# Designing an antibody Fv against a DUF1543 domain

The target is a bacterial DUF1543 domain-containing protein: MKLYLVHCGYYDPEISQGIYEFHVNFMVAAENFEMARANVKEKPEFKTKRMHVDGAQELEAVDGYRIELNSDASLAGESRVTPLHHRDLAPKKPIPSTS

The starting Fv, with each chain numbered sequentially: VH: QVQLVQSGAEVKKPGSSVKVSCKASGGIFISPQFSWVRQAPGQGLEWMGWIHRDNDMTNYAQKFQGRVIITADESSNTAYMELNSLKSEDTAVYYCAKSMPSVMIGGQWPKFKFLAIWGQGTMVTVSS VL: DIVLTQTPLSLPVSLGDQASISCRSSQSIVDSDGNTLFHWYLQKPGQSPKLLIYKASNRFSGVPDRFSGSGSGTDFTLKISRVEAEDLGVYFCSQTDGMGQQTFGAGTKLELK

Here is the predicted structure of the unmutated complex.
């Protein structure tokens, strides 16, 4: 089981008359690239937007750390992601003091 | 490392159809697009259309709209180009071609919308 | 529709000469990152076309550094600093739209005097 980043493209006919290509990245776990491609093709967004795969990477190791995937049945279902945001983005208006 | 091998030469009568195959082999097949380009004897290159194997989306040149059908078989990594209602001016070498897959460089995914890999060509002769 | 106009259509040279081929597009096309989708191909006698230059100025893998591309907007040039026998053939400029549709110029035949 390996970790893939799959780079996908699509066109939006309502923007630039479909000439401009848009891109989305998916993170998927699979045994090989063809299985990763199949997984991505089944995603609702991929089908709805009629996407295509433009590129892919297998993430073997990062900064000297090997990537290992361990199965956990309690995590089945949608991927769990924690978004991180810039803290220093200064608003044009005061931040509400109701904390 | 990816190679494109096309079907053999064909001789056809006017009004008939031809179907040329293009098989991709020799590597991981990431790039989804098969493009078809033809070249009449002594003439320049003429783009016919493409197919994306991932969604079967096609885009045809206006000149061939209604006469060309491009299909793909994902399981065999093969694309096909069918040209109907053949005329003598359709006598040409027909090429399949593919772009390079996008590879992340410096945190960006550069677009490679050029034809990097070409098949050997298939001569189609239309004569009465 | 995009029209690509190549000049000259025939370019007779002696080996060792500099060669310059021009291509003018009827309209400018760039990708979402602002990169020019303009390319050069060489077709040697009896062979399939081969990519030389992509995105106006980038040499494809294995292309000698005597080949250089330049230009932006609608005007593009391919230069060969010293023509060798293996450089003879027909040069095509090409422009790609955002959906991968290709337009080709009529070709420039580089041939011996």
């Amino acid at each position: 089981m390996k970790l893939y980043l799959v780079h996908c493209g699509y066109y939006d006919p309502e923007i630039s008359q479909g000439i401009y290509e848009f891109h989305v990245n998916f993170m998927v776990a699979a045994e090989n690239f063809e299985m990763a491609r199949a997984n991505v093709k089944e995603k609702p967004e991929f089908k709805t937007k009629r996407m295509h795969v433009d590129g892919a990477q297998e993430l073997e190791a990062v900064d000297g750390y090997r990537i290992e995937l361990n199965s956990d049945a309690s995590l089945a279902g949608e991927s769990r992601v924690t978004p991180l945001h810039h803290r220093d983005l200064a608003p044009k208006k005061p931040i509400p003091s109701t904390s | 490392q990816v190679q494109l091998v096309q079907s053999g030469a064909e001789v056809k009568k006017p009004g008939s159809s031809v179907k040329v195959s293009c098989k991709a082999s020799g590597g991981i097949f990431i790039s989804p697009q098969f493009s078809w380009v033809r070249q009449a004897p002594g003439q320049g290159l003429e783009w016919m259309g493409w197919i994306h194997r991932d969604n079967d989306m096609t885009n045809y040149a206006q000149k061939f709209q209604g006469r060309v059908i491009i299909t793909a078989d994902e399981s065999s990594n093969t694309a096909y180009m069918e040209l109907n209602s053949l005329k003598s001016e359709d006598t040409a070498v027909y090429y399949c071609a593919k772009s390079m897959p996008s590879v992340m460089i410096g945190g960006q995914w550069p677009k490679f919308k050029f034809l990097a890999i070409w098949g050997q060509g298939t001569m189609v002769t239309v004569s009465s | 529709d995009i029209v690509l106009t190549q000049t000259p259509l025939s370019l007779p040279v002696s080996l060792g000469d500099q060669a310059s081929i021009s291509c003018r597009s009827s309209q400018s096309i760039v990708d979402s990152d602002g990169n020019t989708l303009f390319h050069w191909y060489l077709q040697k006698p009896g062979q399939s076309p081969k990519l030389l230059i992509y995105k106006a100025s980038n040499r494809f893998s294995g292309v000698p550094d005597r080949f250089s591309g330049s230009g932006s907007g609608t005007d593009f040039t391919l230069k060969i600093s010293r023509v060798e026998a293996e450089d003879l053939g027909v040069y095509f400029c090409s422009q790609t739209d955002g959906m991968g549709q290709q337009t080709f110029g009529a070709g420039t035949k580089l041939e011996l005097k």

Nothing here has been measured, so every structure and every effect on binding is a computational prediction.

## Design 1: heavy D54L/S102T

The heavy D54L/S102T variant is predicted to lose a great deal of affinity, and it has no reliable binding pose. In the starting design, our baseline, heavy Asp54 in CDR-H2 forms a salt bridge with target Arg37, hydrogen bonds with Lys41 and the Val53 backbone, and packs against His52 and Val53. Leucine can make neither a salt bridge nor side-chain hydrogen bonds. Heavy Ser102 in CDR-H3 pairs backbone to backbone with target Asp54, where a branched threonine might crowd the fit. Either mutation could be responsible.

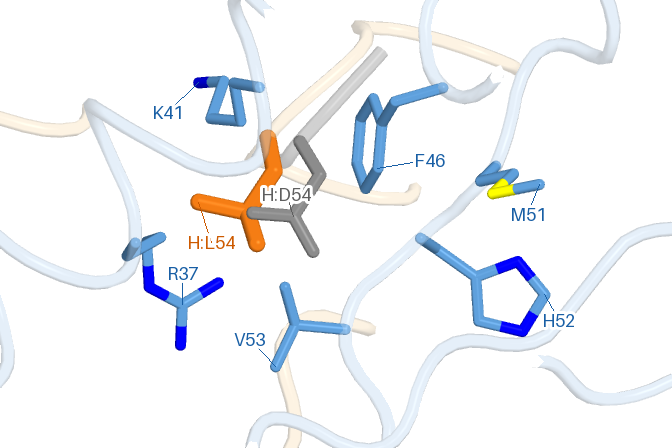
Heavy D54L laid onto the baseline pose near target Arg37, Lys41 and Val53, with the old side chain gray, the new one orange and the target blue. Each close-up shows one of several predicted models, with close polar atoms joined by dashes; some don't hold up in repeat predictions, and the text doesn't count them.

## Design 2: heavy H52N/S102G, light S32I

If heavy H52N/S102G and light S32I are introduced, binding is expected to weaken. In the baseline, heavy His52 in CDR-H2 packs on and hydrogen bonds to target His52, while light Ser32 in CDR-L1 rests on target Tyr20. Asparagine gives up the ring, and glycine may loosen the backbone that meets target Asp54. The variant's placement is too uncertain to test these ideas.

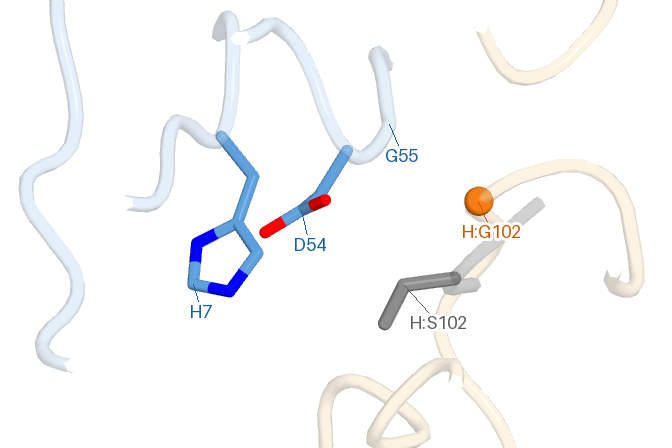
Heavy S102G beside target His7, Asp54 and Gly55.

## Design 3: heavy I30T/P32A/N55R

A note on heavy I30T/P32A/N55R: predicted affinity falls sharply, and no dependable pose emerges. In CDR-H1, heavy Ile30 covers target Phe33 and Gly55, and heavy Pro32 lies against target His52 and Val53. Both replacements reduce nonpolar surface. Heavy Asn55 in CDR-H2 hydrogen bonds to the backbone of target Arg50 and Met51, so arginine would bring a long positive side chain close to another arginine. We cannot divide the loss among the three.

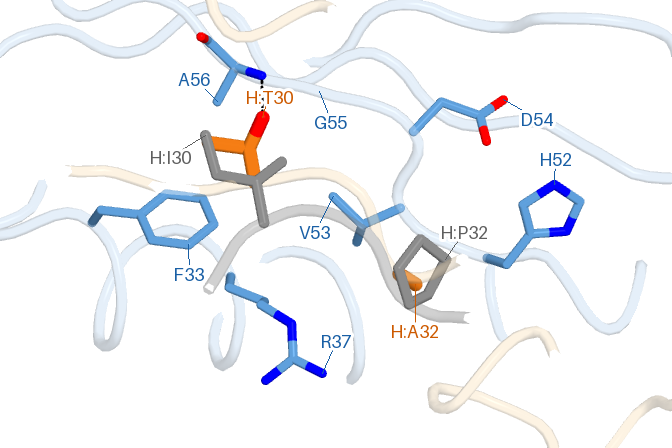
Heavy I30T/P32A with target Phe33, Arg37, His52 and Val53.

## Design 4: heavy D54E

Here we assess heavy D54E, whose modelled binding is weaker than the baseline's. Glutamate keeps the negative charge but is one methylene longer. Its contacts cannot be read with confidence, yet this single mutation shows that charge alone is not enough. Aspartate probably has just the reach to engage target Arg37 and the Val53 backbone together.

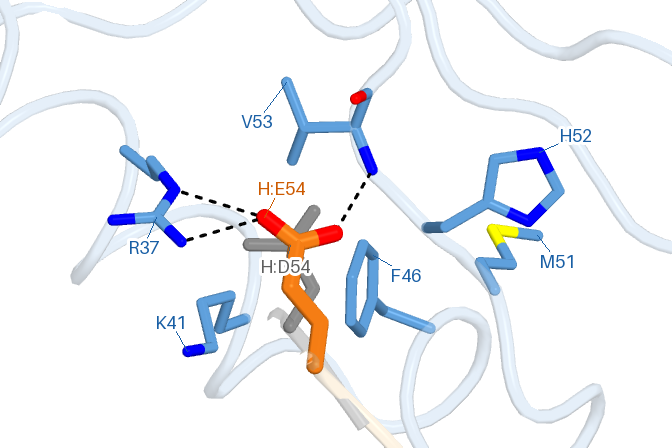
Heavy D54E among target Arg37, Lys41, His52 and Val53.

## Design 5: light S32T/G98R

Consider light S32T/G98R. Predicted affinity is about level with the baseline. Light Thr32 packs on target Tyr20 as serine does. In CDR-L3, light Gly98 only grazes the target, whereas arginine hydrogen bonds to target Gln17 and packs on Ile19. Heavy Lys113 also gains a salt bridge with target Asp54. The extra contacts bring no clear benefit, perhaps because ordering a flexible arginine has a cost. The baseline is unchanged.

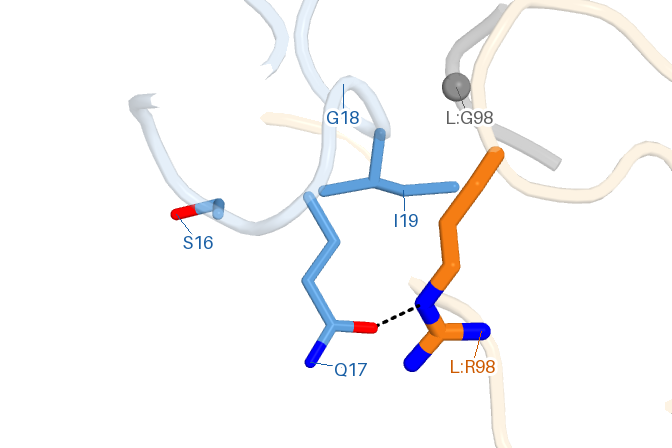
Light G98R near target Gln17 and Ile19, with the old binder laid onto the new pose.

## Design 6: heavy N55F

For heavy N55F, the predicted consequence is much poorer binding. The asparagine amide bonds to the backbone of target Arg50 and Met51, which a phenyl ring cannot do. The variant lacks a trustworthy pose, but this site appears to need a compact polar side chain, which also fits the result with arginine in design 3.

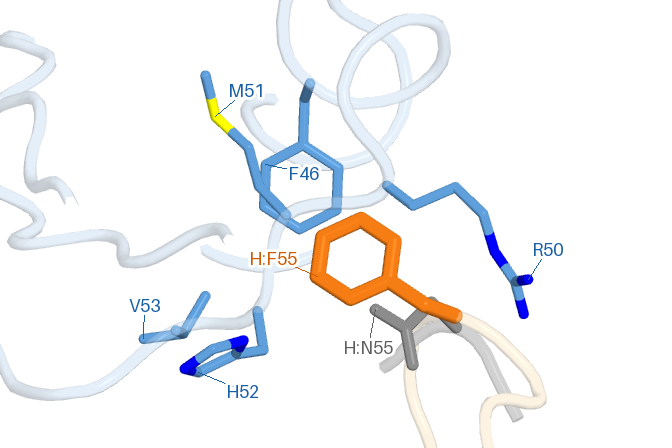
Heavy N55F laid onto the baseline pose by target Phe46, Arg50 and Met51.

## Design 7: heavy M57Y/W109S

The heavy M57Y/W109S variant loses much of its computed affinity and cannot be placed reliably. Heavy Trp109 in CDR-H3 spreads over target Leu5, His7, Gly55, Ala56 and Gln57, a strand surface that serine is too small to cover. Heavy Met57 in CDR-H2 packs on target Tyr11 and Arg50, where a rigid tyrosine may adapt less easily. Both are plausible causes.

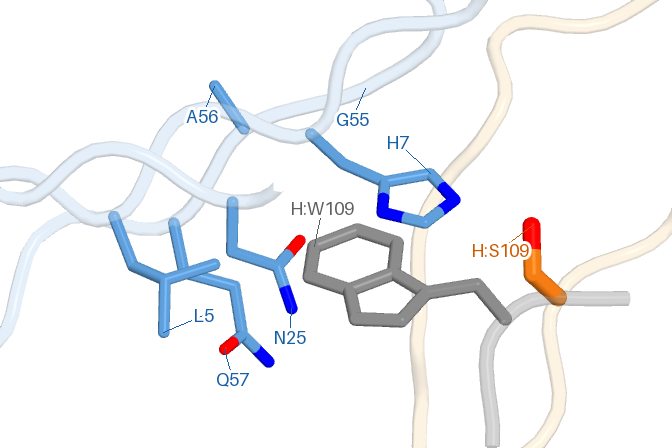
Heavy W109S laid onto the baseline pose over target Leu5, His7 and Gly55 to Gln57.

## Design 8: heavy S102F

With heavy S102F, binding is expected to weaken. Heavy Ser102 hydrogen bonds to target Asp54 through its backbone, which phenylalanine could in principle do too. However, such pairing holds the chains close and may leave little room for a ring. The pose is uncertain, so this remains an inference, and size cannot be the whole story if glycine contributed to the loss in design 2.

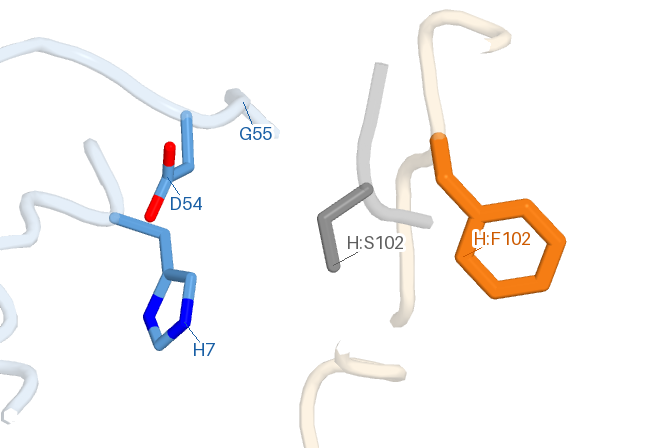
Heavy S102F next to target His7, Asp54 and Gly55.

## Design 9: heavy P32V/D54G/W109R

Next is heavy P32V/D54G/W109R, which greatly weakens predicted affinity and yields no convincing pose. Glycine removes the carboxylate that pairs with target Arg37. Arginine puts a flexible, charged chain where tryptophan covers the target's strands, and valine replaces the proline against target His52 and Val53. With all three changed together, we learn little about any one.

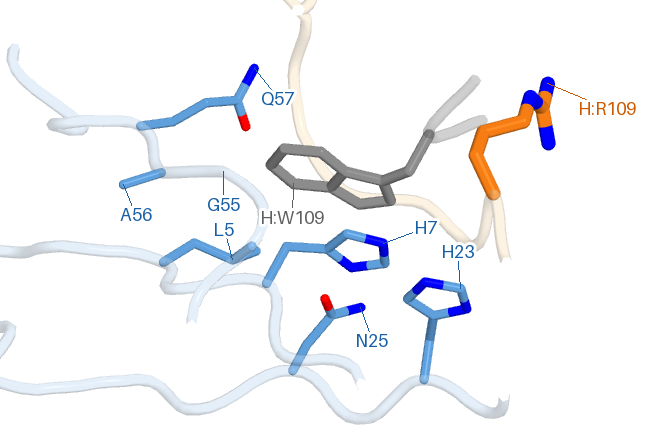
Heavy W109R laid onto the baseline pose near target Leu5, His7, Asn25 and Gln57.

## Design 10: heavy P32S

The variant assessed here is heavy P32S, and its modelled binding is stronger than the baseline's. Proline packs on target His52 and Val53 but has no backbone NH to donate. Serine makes a backbone-to-backbone hydrogen bond with target Val53, a likely source of the gain. Alanine and valine also have that NH, but their companion mutations in designs 3 and 9 could have hidden any benefit. This design becomes the baseline.

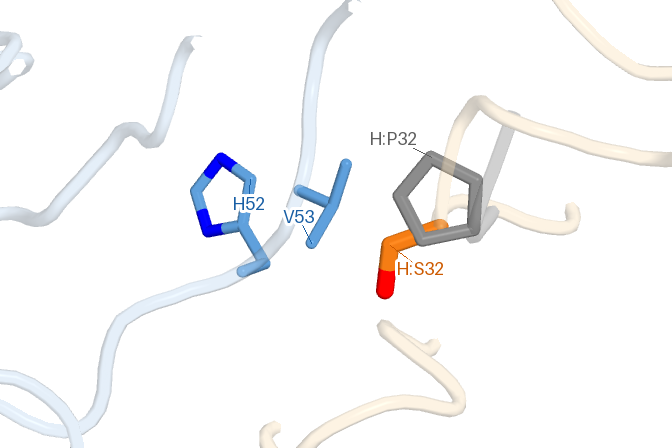
Heavy P32S against target His52 and Val53.

## Design 11: heavy F29N/K111E

Consider heavy F29N/K111E, which raises predicted affinity over the baseline. Heavy Asn29 in CDR-H1 keeps phenylalanine's backbone hydrogen bond to target Arg37, and heavy Arg53 now packs on that arginine. In CDR-H3, heavy Glu111 packs on target His23 as lysine did, but brings a like charge near target Glu21. These contacts do not readily explain the gain. Both mutations are carried forward.

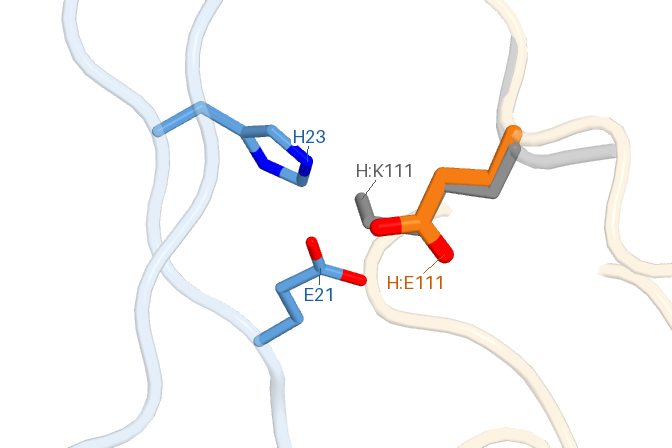
Heavy K111E near target Glu21 and His23.

## Design 12: heavy P110E, light S32N/G100N

For heavy P110E with light S32N/G100N, the predicted consequence is better binding. Light Asn32 still packs on target Tyr20 and adds a hydrogen bond to the Glu21 backbone. Light Gly100 in CDR-L3 has no stable contact, while asparagine hydrogen bonds to target Tyr11 and Glu21. Amides, which both donate and accept hydrogen bonds, seem suited to these polar loops.

Heavy position 110 makes no lasting contact before or after. Its neighbor, heavy Glu111, gains a hydrogen bond to target His7 and no longer sits close to Glu21, and heavy His52 now packs on target Tyr11. The credit cannot be split, and all three mutations enter the baseline.

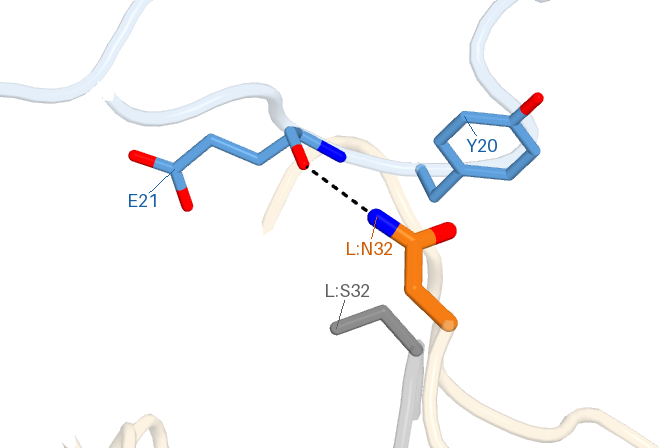
Light S32N with target Tyr20 and Glu21.

## Design 13: heavy E111N, light N100L

The variant with heavy E111N and light N100L roughly keeps its predicted affinity. Heavy Glu111 hydrogen bonds to target His7 and His23 but lies near the like-charged target Asp54. Asparagine removes that repulsion and keeps only the His7 hydrogen bond. Light Leu100 trades its hydrogen bonds for packing on target Tyr11 and Ile19, while light Met99 loses its packing on Tyr11 and Gly18. Gains and losses may cancel, and the baseline stands.

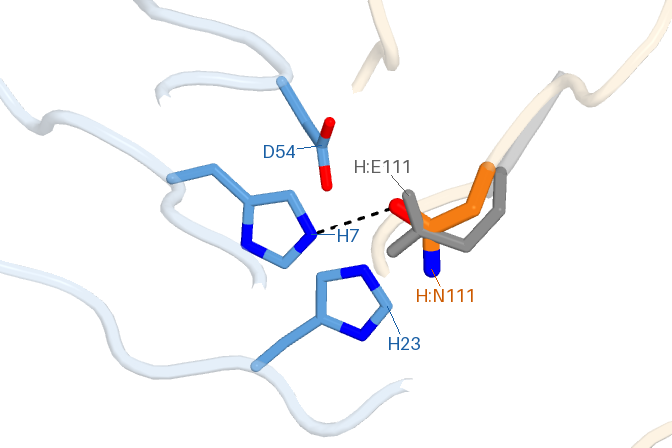
Heavy E111N among target His7, His23 and Asp54.

## Design 14: heavy D54N, light N32S/G98D

If heavy D54N and light N32S/G98D are introduced, binding is expected to weaken greatly. Heavy Asn54 has aspartate's shape but no charge to pair with target Arg37. Light Ser32 reverts the residue that bonds to the target Glu21 backbone, and light Asp98 may put negative charge near that same glutamate. The pose is unreliable, so each is only a suspect.

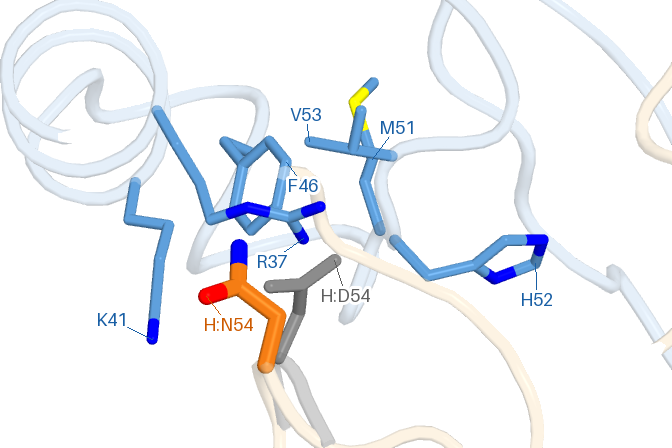
Heavy D54N laid onto the baseline pose near target Arg37, Lys41 and Val53.

## Design 15: heavy W109N

A note on heavy W109N: it lowers computed affinity. Asparagine keeps the hydrogen bond that tryptophan makes to target Asn25 in this baseline, and still touches His7, but gives up Leu5, Gly55, Ala56 and Gln57.

The surroundings shift too. Heavy Met104 moves from target Gln57 to Leu5, and heavy Asn29 and Ile30 lose their backbone bonds to target Arg37. New links from heavy Glu74 to Arg37 and heavy Ser102 to His7 do not compensate. The indole's broad surface probably matters, consistent with the serine and arginine variants.

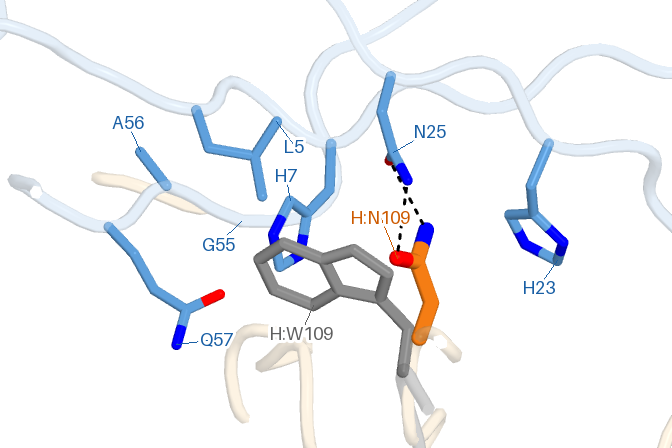
Heavy W109N over target Leu5, His7, Asn25 and Gly55 to Gln57.

## Design 16: heavy I30P/D54H/S102D

We now assess heavy I30P/D54H/S102D, whose modelled binding is far weaker than the baseline's, with no credible pose. Proline could distort the backbone that bonds to target Arg37, and histidine removes that arginine's acidic partner. Heavy Asp102 would sit against the like-charged target Asp54. Any of these could contribute.

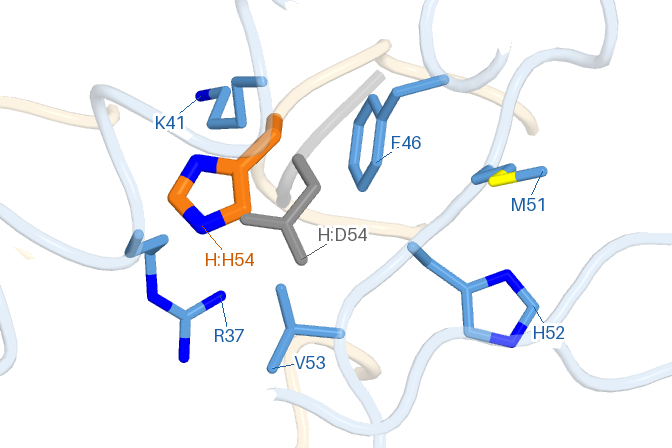
Heavy D54H laid onto the baseline pose by target Arg37, Lys41 and His52.

## Design 17: heavy I30W/H52L

Consider heavy I30W/H52L. Predicted affinity is lower than the baseline's. Heavy Trp30 still packs on target Phe33 and Gly55 and adds Ala56, but loses the backbone hydrogen bond to Arg37. Heavy Leu52 still packs on target His52, but loses histidine's packing and hydrogen bond with Tyr11. The added nonpolar contact apparently does not repay these losses.

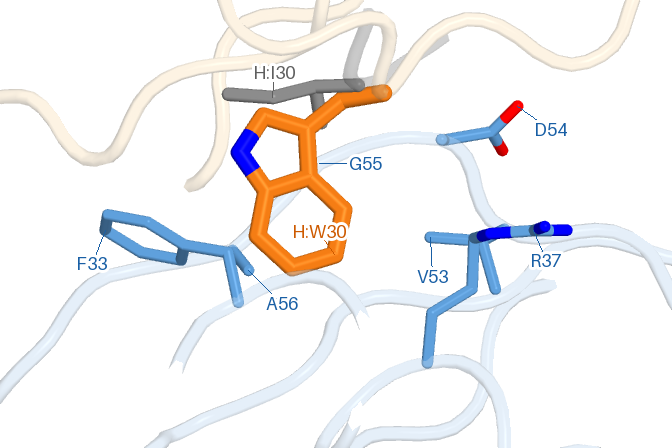
Heavy I30W near target Phe33, Arg37, Gly55 and Ala56.

## What the target wants

The best design is design 12, carrying heavy F29N/P32S/P110E/K111E and light S32N/G100N. It is predicted to bind far better than the start, with a confidently modelled interface.

Its sequence is: VH: QVQLVQSGAEVKKPGSSVKVSCKASGGINISSQFSWVRQAPGQGLEWMGWIHRDNDMTNYAQKFQGRVIITADESSNTAYMELNSLKSEDTAVYYCAKSMPSVMIGGQWEEFKFLAIWGQGTMVTVSS VL: DIVLTQTPLSLPVSLGDQASISCRSSQSIVDNDGNTLFHWYLQKPGQSPKLLIYKASNRFSGVPDRFSGSGSGTDFTLKISRVEAEDLGVYFCSQTDGMNQQTFGAGTKLELK

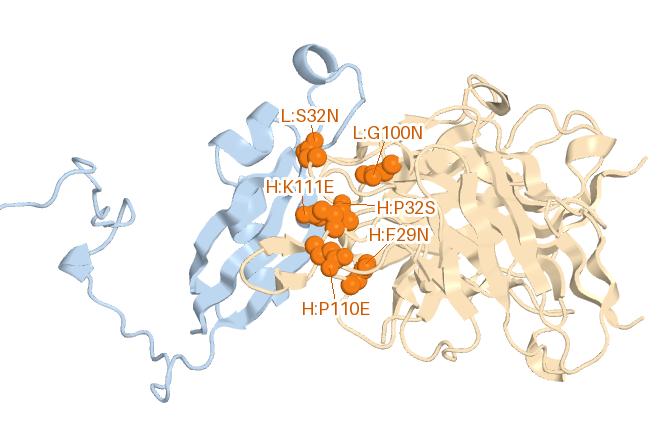
The final complex, with the target pale blue, the binder pale orange and the side chains that differ from the start as orange spheres.

The predictions favor short polar side chains along target residues 50 to 54: aspartate at heavy 54 to pair with target Arg37 and the Val53 backbone, asparagine at heavy 55 for the Arg50 and Met51 backbone, and serine at heavy 32 and 102 for backbone pairing. They also favor tryptophan at heavy 109 across the target's strands. Each of these positions has support from a single mutation.

Evidence from combined mutations is less direct. It favors keeping isoleucine at heavy 30 against target Phe33 and histidine at heavy 52 against target Tyr11 and His52, and placing asparagines at light 32 and 100 near target Glu21. Heavy 111 and light 100 appear to tolerate alternatives.

The predictions argue against lengthening or neutralizing heavy Asp54, putting bulky rings at heavy 55 or 102, shrinking heavy Trp109, and proline at heavy 32. Extra contacts do not by themselves ensure better predicted binding, especially when they cost a backbone hydrogen bond.